# Designing a nanobody against a DinB-like domain

This site on a DinB-like domain-containing protein from the Bacteroidota/Chlorobiota group poses a problem of mixed chemistry. Its largely helical surface sets hydrophobic side chains beside carboxylates and amides, and a binder must cover it while compensating for the water that those polar groups lose.

Target sequence: MNQSSINIEARTVLIQLIDSINQLTYDEYTQKIGLLSNATIGEHTRHIIELFQQLLVGYESKNINYDKRKRDIHIQENVDFAIECIANVIQNLEKDNKTLYLTTLYNNQDIITITNYHRELMYNIEHCIHHQAIIKIAFLYFEKTNIDENFGVAKSTIEYREQGIQ

Starting nanobody: QVQLVESGGGLVQAGGSLRLSCAASGFINNAVSMHWYRQAPGKEREWVAAIYLVIDFRHYADSVKGRFTISRDNAKNTVYLQMNSLKPEDTAVYYCNVRKFISPTEYEEYWGQGTQVTVSS

Modelled complex:
Amino acid sequence: MNQSSINIEARTVLIQLIDSINQLTYDEYTQKIGLLSNATIGEHTRHIIELFQQLLVGYESKNINYDKRKRDIHIQENVDFAIECIANVIQNLEKDNKTLYLTTLYNNQDIITITNYHRELMYNIEHCIHHQAIIKIAFLYFEKTNIDENFGVAKSTIEYREQGIQ
Amino acid sequence: QVQLVESGGGLVQAGGSLRLSCAASGFINNAVSMHWYRQAPGKEREWVAAIYLVIDFRHYADSVKGRFTISRDNAKNTVYLQMNSLKPEDTAVYYCNVRKFISPTEYEEYWGQGTQVTVSS
Repeated sequence: MNQSSINIEARTVLIQLIDSINQLTYDEYTQKIGLLSNATIGEHTRHIIELFQQLLVGYESKNINYDKRKRDIHIQENVDFAIECIANVIQNLEKDNKTLYLTTLYNNQDIITITNYHRELMYNIEHCIHHQAIIKIAFLYFEKTNIDENFGVAKSTIEYREQGIQ
Repeated sequence: QVQLVESGGGLVQAGGSLRLSCAASGFINNAVSMHWYRQAPGKEREWVAAIYLVIDFRHYADSVKGRFTISRDNAKNTVYLQMNSLKPEDTAVYYCNVRKFISPTEYEEYWGQGTQVTVSS
């Protein structure tokens, strides 16, 4: 069976996240970094994971609300557990594309928007790449250079580069 | 109900090798990862190695990297820890651990009873 290209992309960015945080000590993962407004790499990693998790939580009921995600401090404090959570997300990505209903708080009212699983995966991929770009800045702070050049880079930019256009 | 039985521990001279086994019964195929931990007398339990089943990724603590190898035999529901170039500092009770997610955000942990590894000088 063909895996959809969006599932492949989600797996790709999540494996890239694993490869980046796997290099970190506990101190590096949990250190507050001024350039990141005193956030940690662990906090950015947790945010990525929890949005994916919330999509998966709401898939069966068709009701997605990212504001109701459970905060789990273990994800932001423990690289092993973060990798565990990422692996579990990857294990559950392959699902039929179906209509979903997204609840968002807007001007103190809940607004329901019609969406679908693939579009929410696209949102999560872009959200992941956004936080990866922030994590990349933290790697420069720690003087780590062993990260993929495409880490935190939008897919359209990668494809442009691969065409050799510059 | 997951039951984990470790085996393969024993007494070995420094520089020697041991192979630990963790045999699982029950629904290990639903597990996301299997881990080895160790605990020396008077010390806190420390993580040693992991294998993440769906992504076939292996991860090691710095203290054992290059000396220990985690592997699996899916046919036997068994995970192994090959320990080479053993040092007295590796002396500990080694525990097998399985993590299984029961929802996208909630998991259960299962532990074996441990197997003793003693490395003499």

All structures here are computed rather than measured, as is every verdict on whether a substitution strengthens, weakens or maintains binding. Each step modifies the working design, meaning the best so far, and is compared with it. Substituted residues always belong to the binder.

## 1. Y52M, P104R and E106R

In CDR2, Y52 hydrogen-bonds to the backbone of target D80 and lies against I83 and E84. In CDR3, P104 touches target L56 and V57 and bonds through its backbone to Q53, while E106 forms a salt bridge with target K70.

The variant ranks far worse and is discarded. M52 lacks the hydrogen bond and R106 finds no stable partner, although R104 adds bonds to target Q53 and the K70 backbone. Losing the ring or the salt bridge could be responsible.

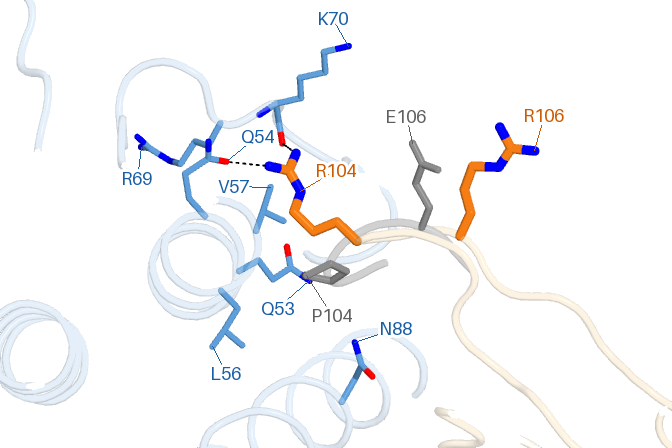
P104R and E106R are shown near target Q53, V57 and K70, with old side chains gray, new ones orange and target residues blue. The close-ups each come from a single predicted structure, whose polar contacts are dashed; the text goes by what most predictions agree on, which may be fewer bonds.

## 2. V32I, F57M and T105A

V32 in CDR1 rests against target A87 and N88, F57 in CDR2 against target I18 and N22, and T105 in CDR3 against target Q53.

The modelled interface deteriorates, so the working design stands. I32 only grazes target Q91, M57 retains just target I18, and A105 still meets target Q53. Reduced packing is a plausible cause, though no single substitution can be blamed.

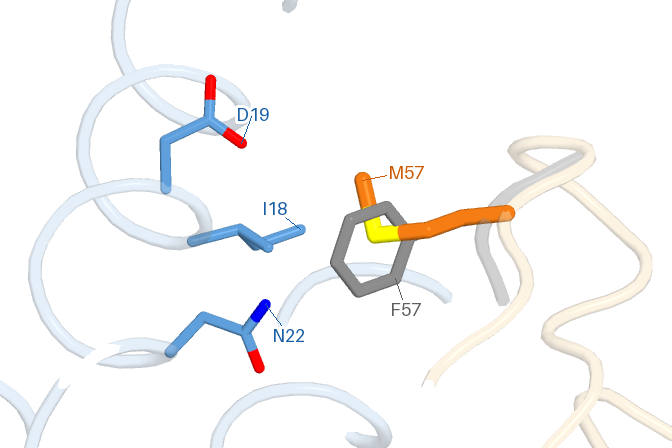
F57M appears beside target I18, D19 and N22.

## 3. F101W

The ring of F101 in CDR3 covers target E84, C85 and N88.

With tryptophan, the nanobody is predicted to bind better, and F101W is carried forward. W101 keeps those contacts and adds a hydrogen bond to target E84. Indole probably suits this spot because it combines a broad face with an NH donor for the carboxylate.

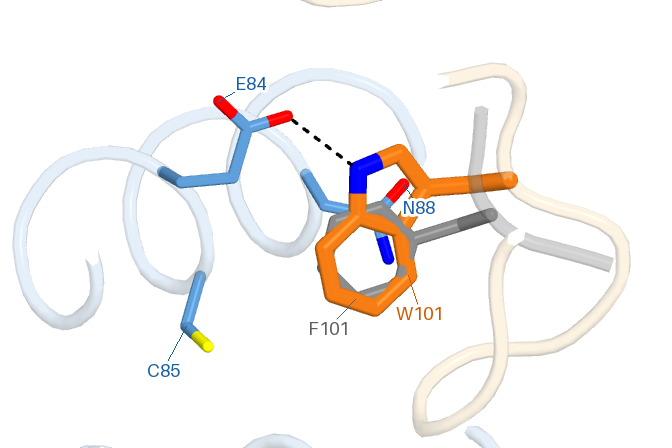
F101W is drawn with target E84, C85 and N88.

## 4. Y107F

Y107 in CDR3 leans on target F81, and this substitution removes its hydroxyl.

The ranking is essentially unchanged, and tyrosine stays. F107 makes the same contact, while binder H59 gains packing against target N22. The hydroxyl appears dispensable.

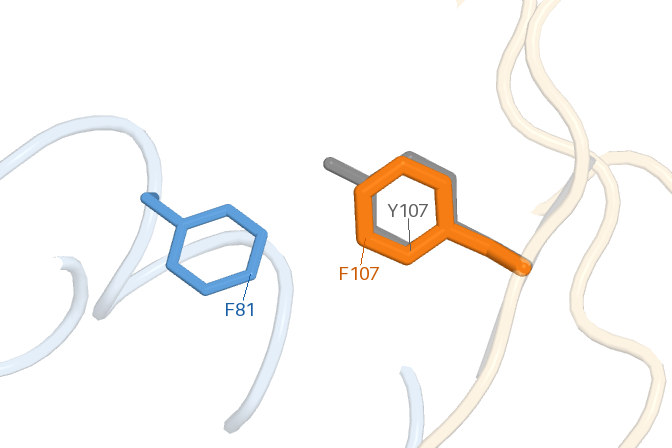
Y107F is shown next to target F81.

## 5. W101T

Threonine replaces the CDR3 tryptophan that spans target E84, C85 and N88 and hydrogen-bonds to E84.

By the model, this variant is far less likely to bind, so W101 remains. T101 bonds only to target N88, and binder Y107 shifts from target F81 to E84 and N88. A small polar group apparently cannot replace the surface that either aromatic residue supplies.

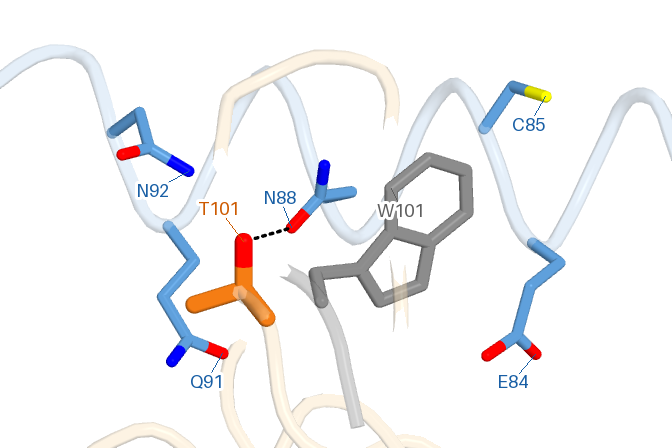
W101T is pictured with target E84, C85 and N88.

## 6. Y107K

Lysine takes the place of the CDR3 tyrosine that contacts target F81.

The result is far inferior by the score and is dropped. K107 forms a salt bridge with target E84, but the F81 contact disappears, as do the bonds from binder S33 and H35 to E84. The new charge pair seems a poor trade for aromatic packing and established hydrogen bonds.

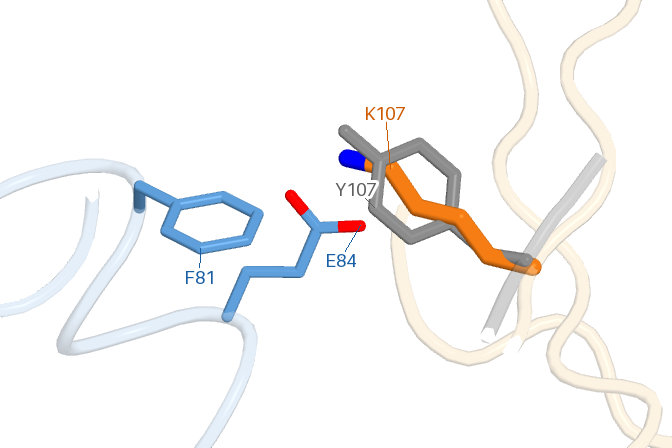
Y107K appears with target F81 and E84.

## 7. Y52H, F57V and R99D

In the working design, Y52 contacts target D80, I83 and E84, and F57 touches target I18, N22 and I83. R99 in CDR3 makes a salt bridge with target E84.

Predicted binding is much worse, and none of these is kept. The model cannot place the nanobody reliably, so new contacts cannot be assigned. Repulsion between binder D99 and target E84 is one untested explanation.

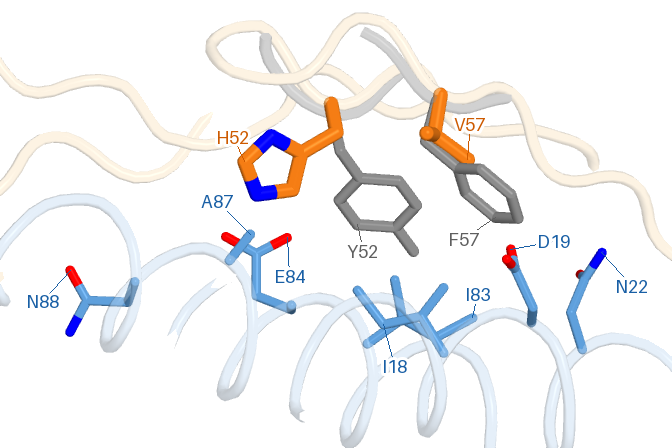
F57V and Y52H are overlaid on the earlier design's pose near target I18, N22, I83 and E84.

## 8. V54P, R99W and Y107E

V54 in CDR2 touches target Q91 and bonds through its backbone to target R11. R99 pairs with target E84, and Y107 meets target F81.

This combination ranks far worse and is set aside. Its pose is too uncertain to interpret. Proline may distort the loop, tryptophan removes a positive charge, and glutamate brings a negative one toward an acidic patch. Any of these could contribute.

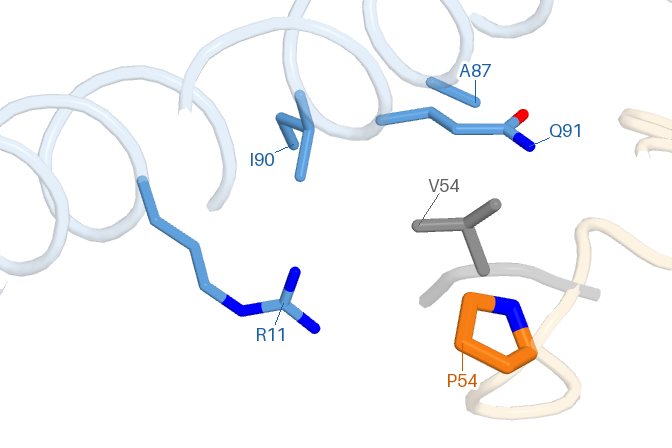
V54P is superimposed on the earlier design's pose beside target R11, A87, I90 and Q91.

## 9. H35Y

H35 in CDR1 hydrogen-bonds to target E84.

Tyrosine is inferior by the score, and histidine is retained. Y35 still bonds to target E84 and also presses against it, but binder H59 loses its packing with target D80. The longer side chain may disturb the neighbouring fit.

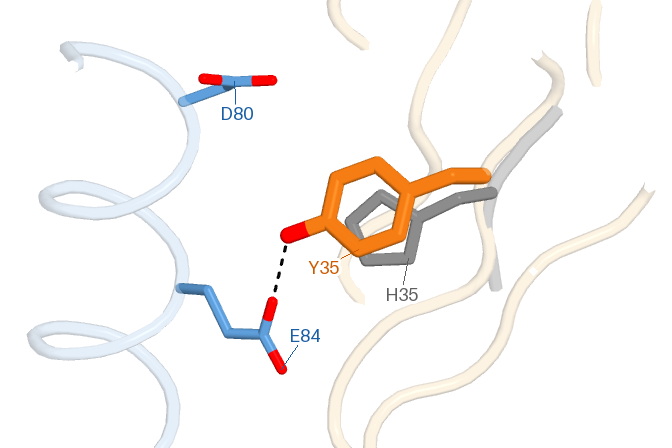
H35Y is drawn alongside target D80 and E84.

## 10. S33I

The hydroxyl of S33, also in CDR1, is another hydrogen-bond partner of target E84.

Here the modelled interface deteriorates sharply, so serine stays. I33 touches target E84 without bonding to it, and binder V32 loses contact with target A87 and N88. The branched hydrocarbon probably deprives the carboxylate of a donor while crowding the loop.

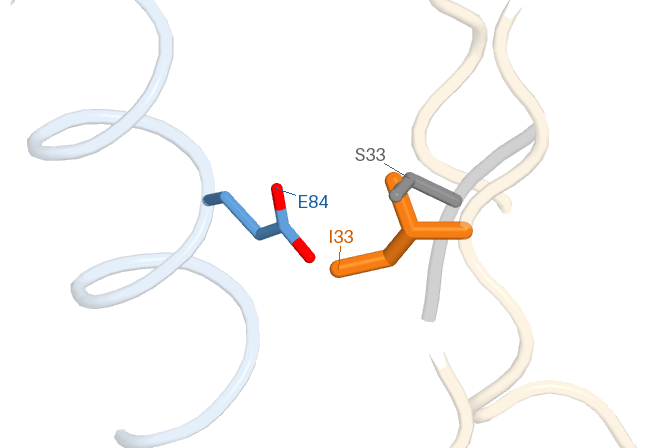
S33I is shown against target E84.

## 11. Y52F, I55V and F57V

All three positions lie in CDR2. Y52 bonds to the backbone of target D80 and touches I83 and E84. I55 meets target I15 and I90, and F57 covers target I18, N22 and I83.

The variant ranks better and becomes the working design. F52 lies against target D80, I83 and E84, V55 against target I15, I18 and A87, and binder V57 against target I18. Binder R58 and H59 gain backbone-mediated hydrogen bonds with target N22.

Smaller hydrophobic side chains may let the loop settle closer, but the credit belongs to the set. F57V also appears in step 7, which shows why a combination's outcome cannot be assigned to each member.

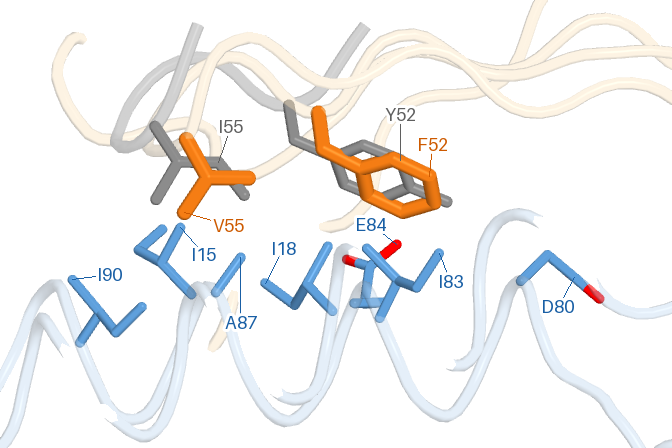
Y52F and I55V appear among target I15, I18, D80, I83, E84 and A87.

## 12. T105I

T105 in CDR3 sits against target Q53.

Predicted binding stays about level, and the substitution is not adopted. I105 keeps that contact and also reaches target V57, so extra packing here seems to count for little.

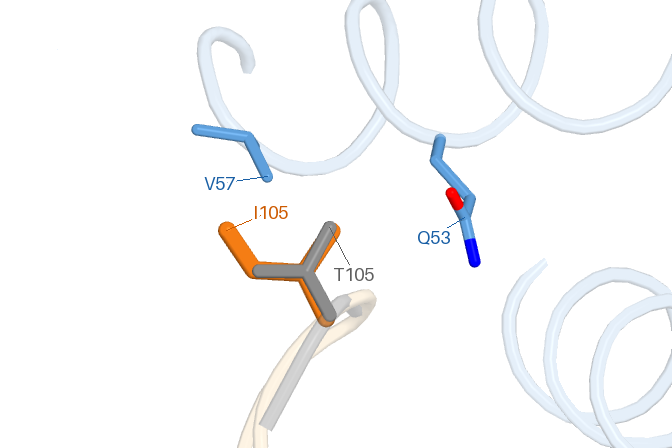
T105I is pictured beside target Q53 and V57.

## 13. V32N

V32 in CDR1 now contacts target E84, A87 and N88.

Asparagine makes the design more likely to bind, by the model, and is carried forward. N32 hydrogen-bonds to target Q91. Binder V54 also gains contact with target A87, and the backbone of binder S103 bonds to target N88. An amide plausibly suits these largely polar surroundings better than valine or isoleucine.

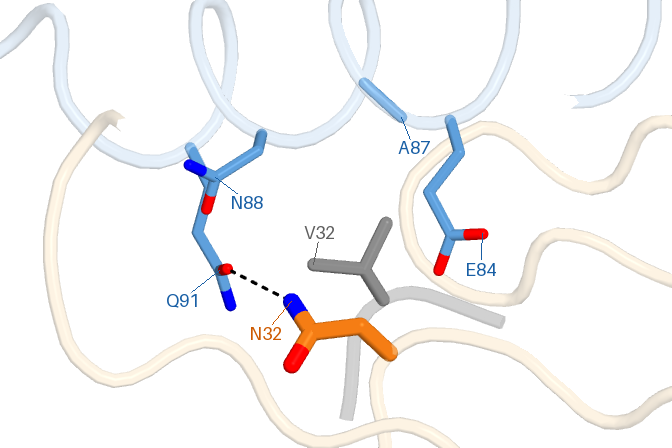
V32N is shown with target E84, A87, N88 and Q91.

## 14. H35D

Aspartate replaces the CDR1 histidine that bonds to target E84.

The nanobody is predicted to bind far worse, and H35 stays. D35 lies close to target D80 and E84, where like charges probably repel. Binder N32 gains a bond to target N88, while binder V54 loses contact with target A87.

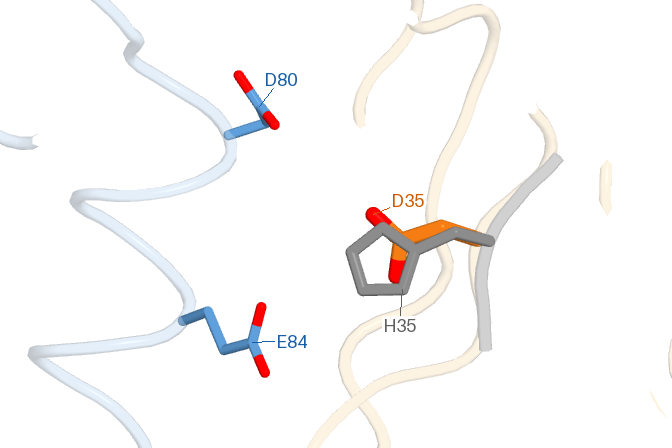
H35D appears near target D80 and E84.

## 15. F52A, V54L and T105Y

In CDR2, F52 covers target D80, I83 and E84, and V54 touches target A87 and Q91. T105 in CDR3 contacts target Q53.

By the score the variant is far inferior, leaving the working design unchanged. A52 scarcely reaches target A87, and L54 keeps only target Q91. Y105 adds contacts, including bonds to target Q54 and the K70 backbone, but binder S103 and P104 lose their backbone bonds to target N88. A gap left by the F52 ring may contribute, although this step does not isolate it.

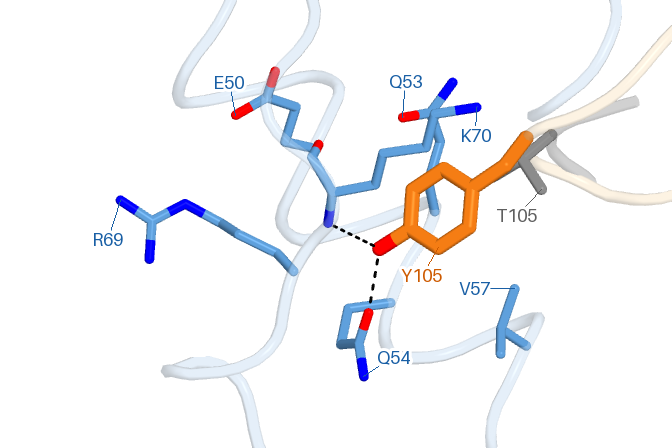
T105Y is drawn with target Q53, Q54, V57 and K70.

## The resulting design

The best design comes from step 13 and carries V32N, Y52F, I55V, F57V and F101W. It ranks far better than the starting nanobody, and its interface is predicted with confidence.

Final sequence: QVQLVESGGGLVQAGGSLRLSCAASGFINNANSMHWYRQAPGKEREWVAAIFLVVDVRHYADSVKGRFTISRDNAKNTVYLQMNSLKPEDTAVYYCNVRKWISPTEYEEYWGQGTQVTVSS

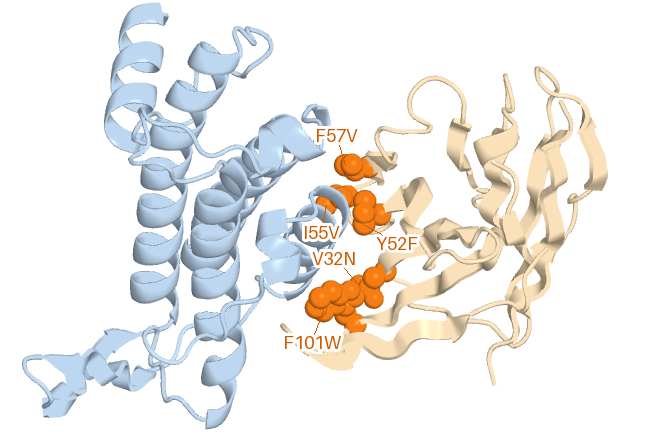
The whole final complex shows the target in pale blue and the binder in pale orange, with side chains that differ from the start as orange spheres.

## What this target wants from a binder

The predictions favor surrounding target E84 with well-fitted donors: a small hydroxyl at binder position 33, histidine at 35 and tryptophan at 101. Binder R99 adds a salt bridge, though it is never varied alone. Nearby, the model prefers an amide at binder position 32 for target Q91 and an aromatic ring at 107 for target F81.

In CDR2, the favored combination is phenylalanine at 52 with valines at 55 and 57, covering target I15, I18, I83 and A87. That evidence comes only from grouped substitutions. Binder position 105 accepts threonine or isoleucine about equally.

The predictions argue against placing an acid near target D80 and E84, adding bulk at binder positions 33 or 35, or removing the rings at 101, 107 and probably 52. They also disfavor gaining a salt bridge or hydrogen bond at the expense of aromatic packing and the network around target E84.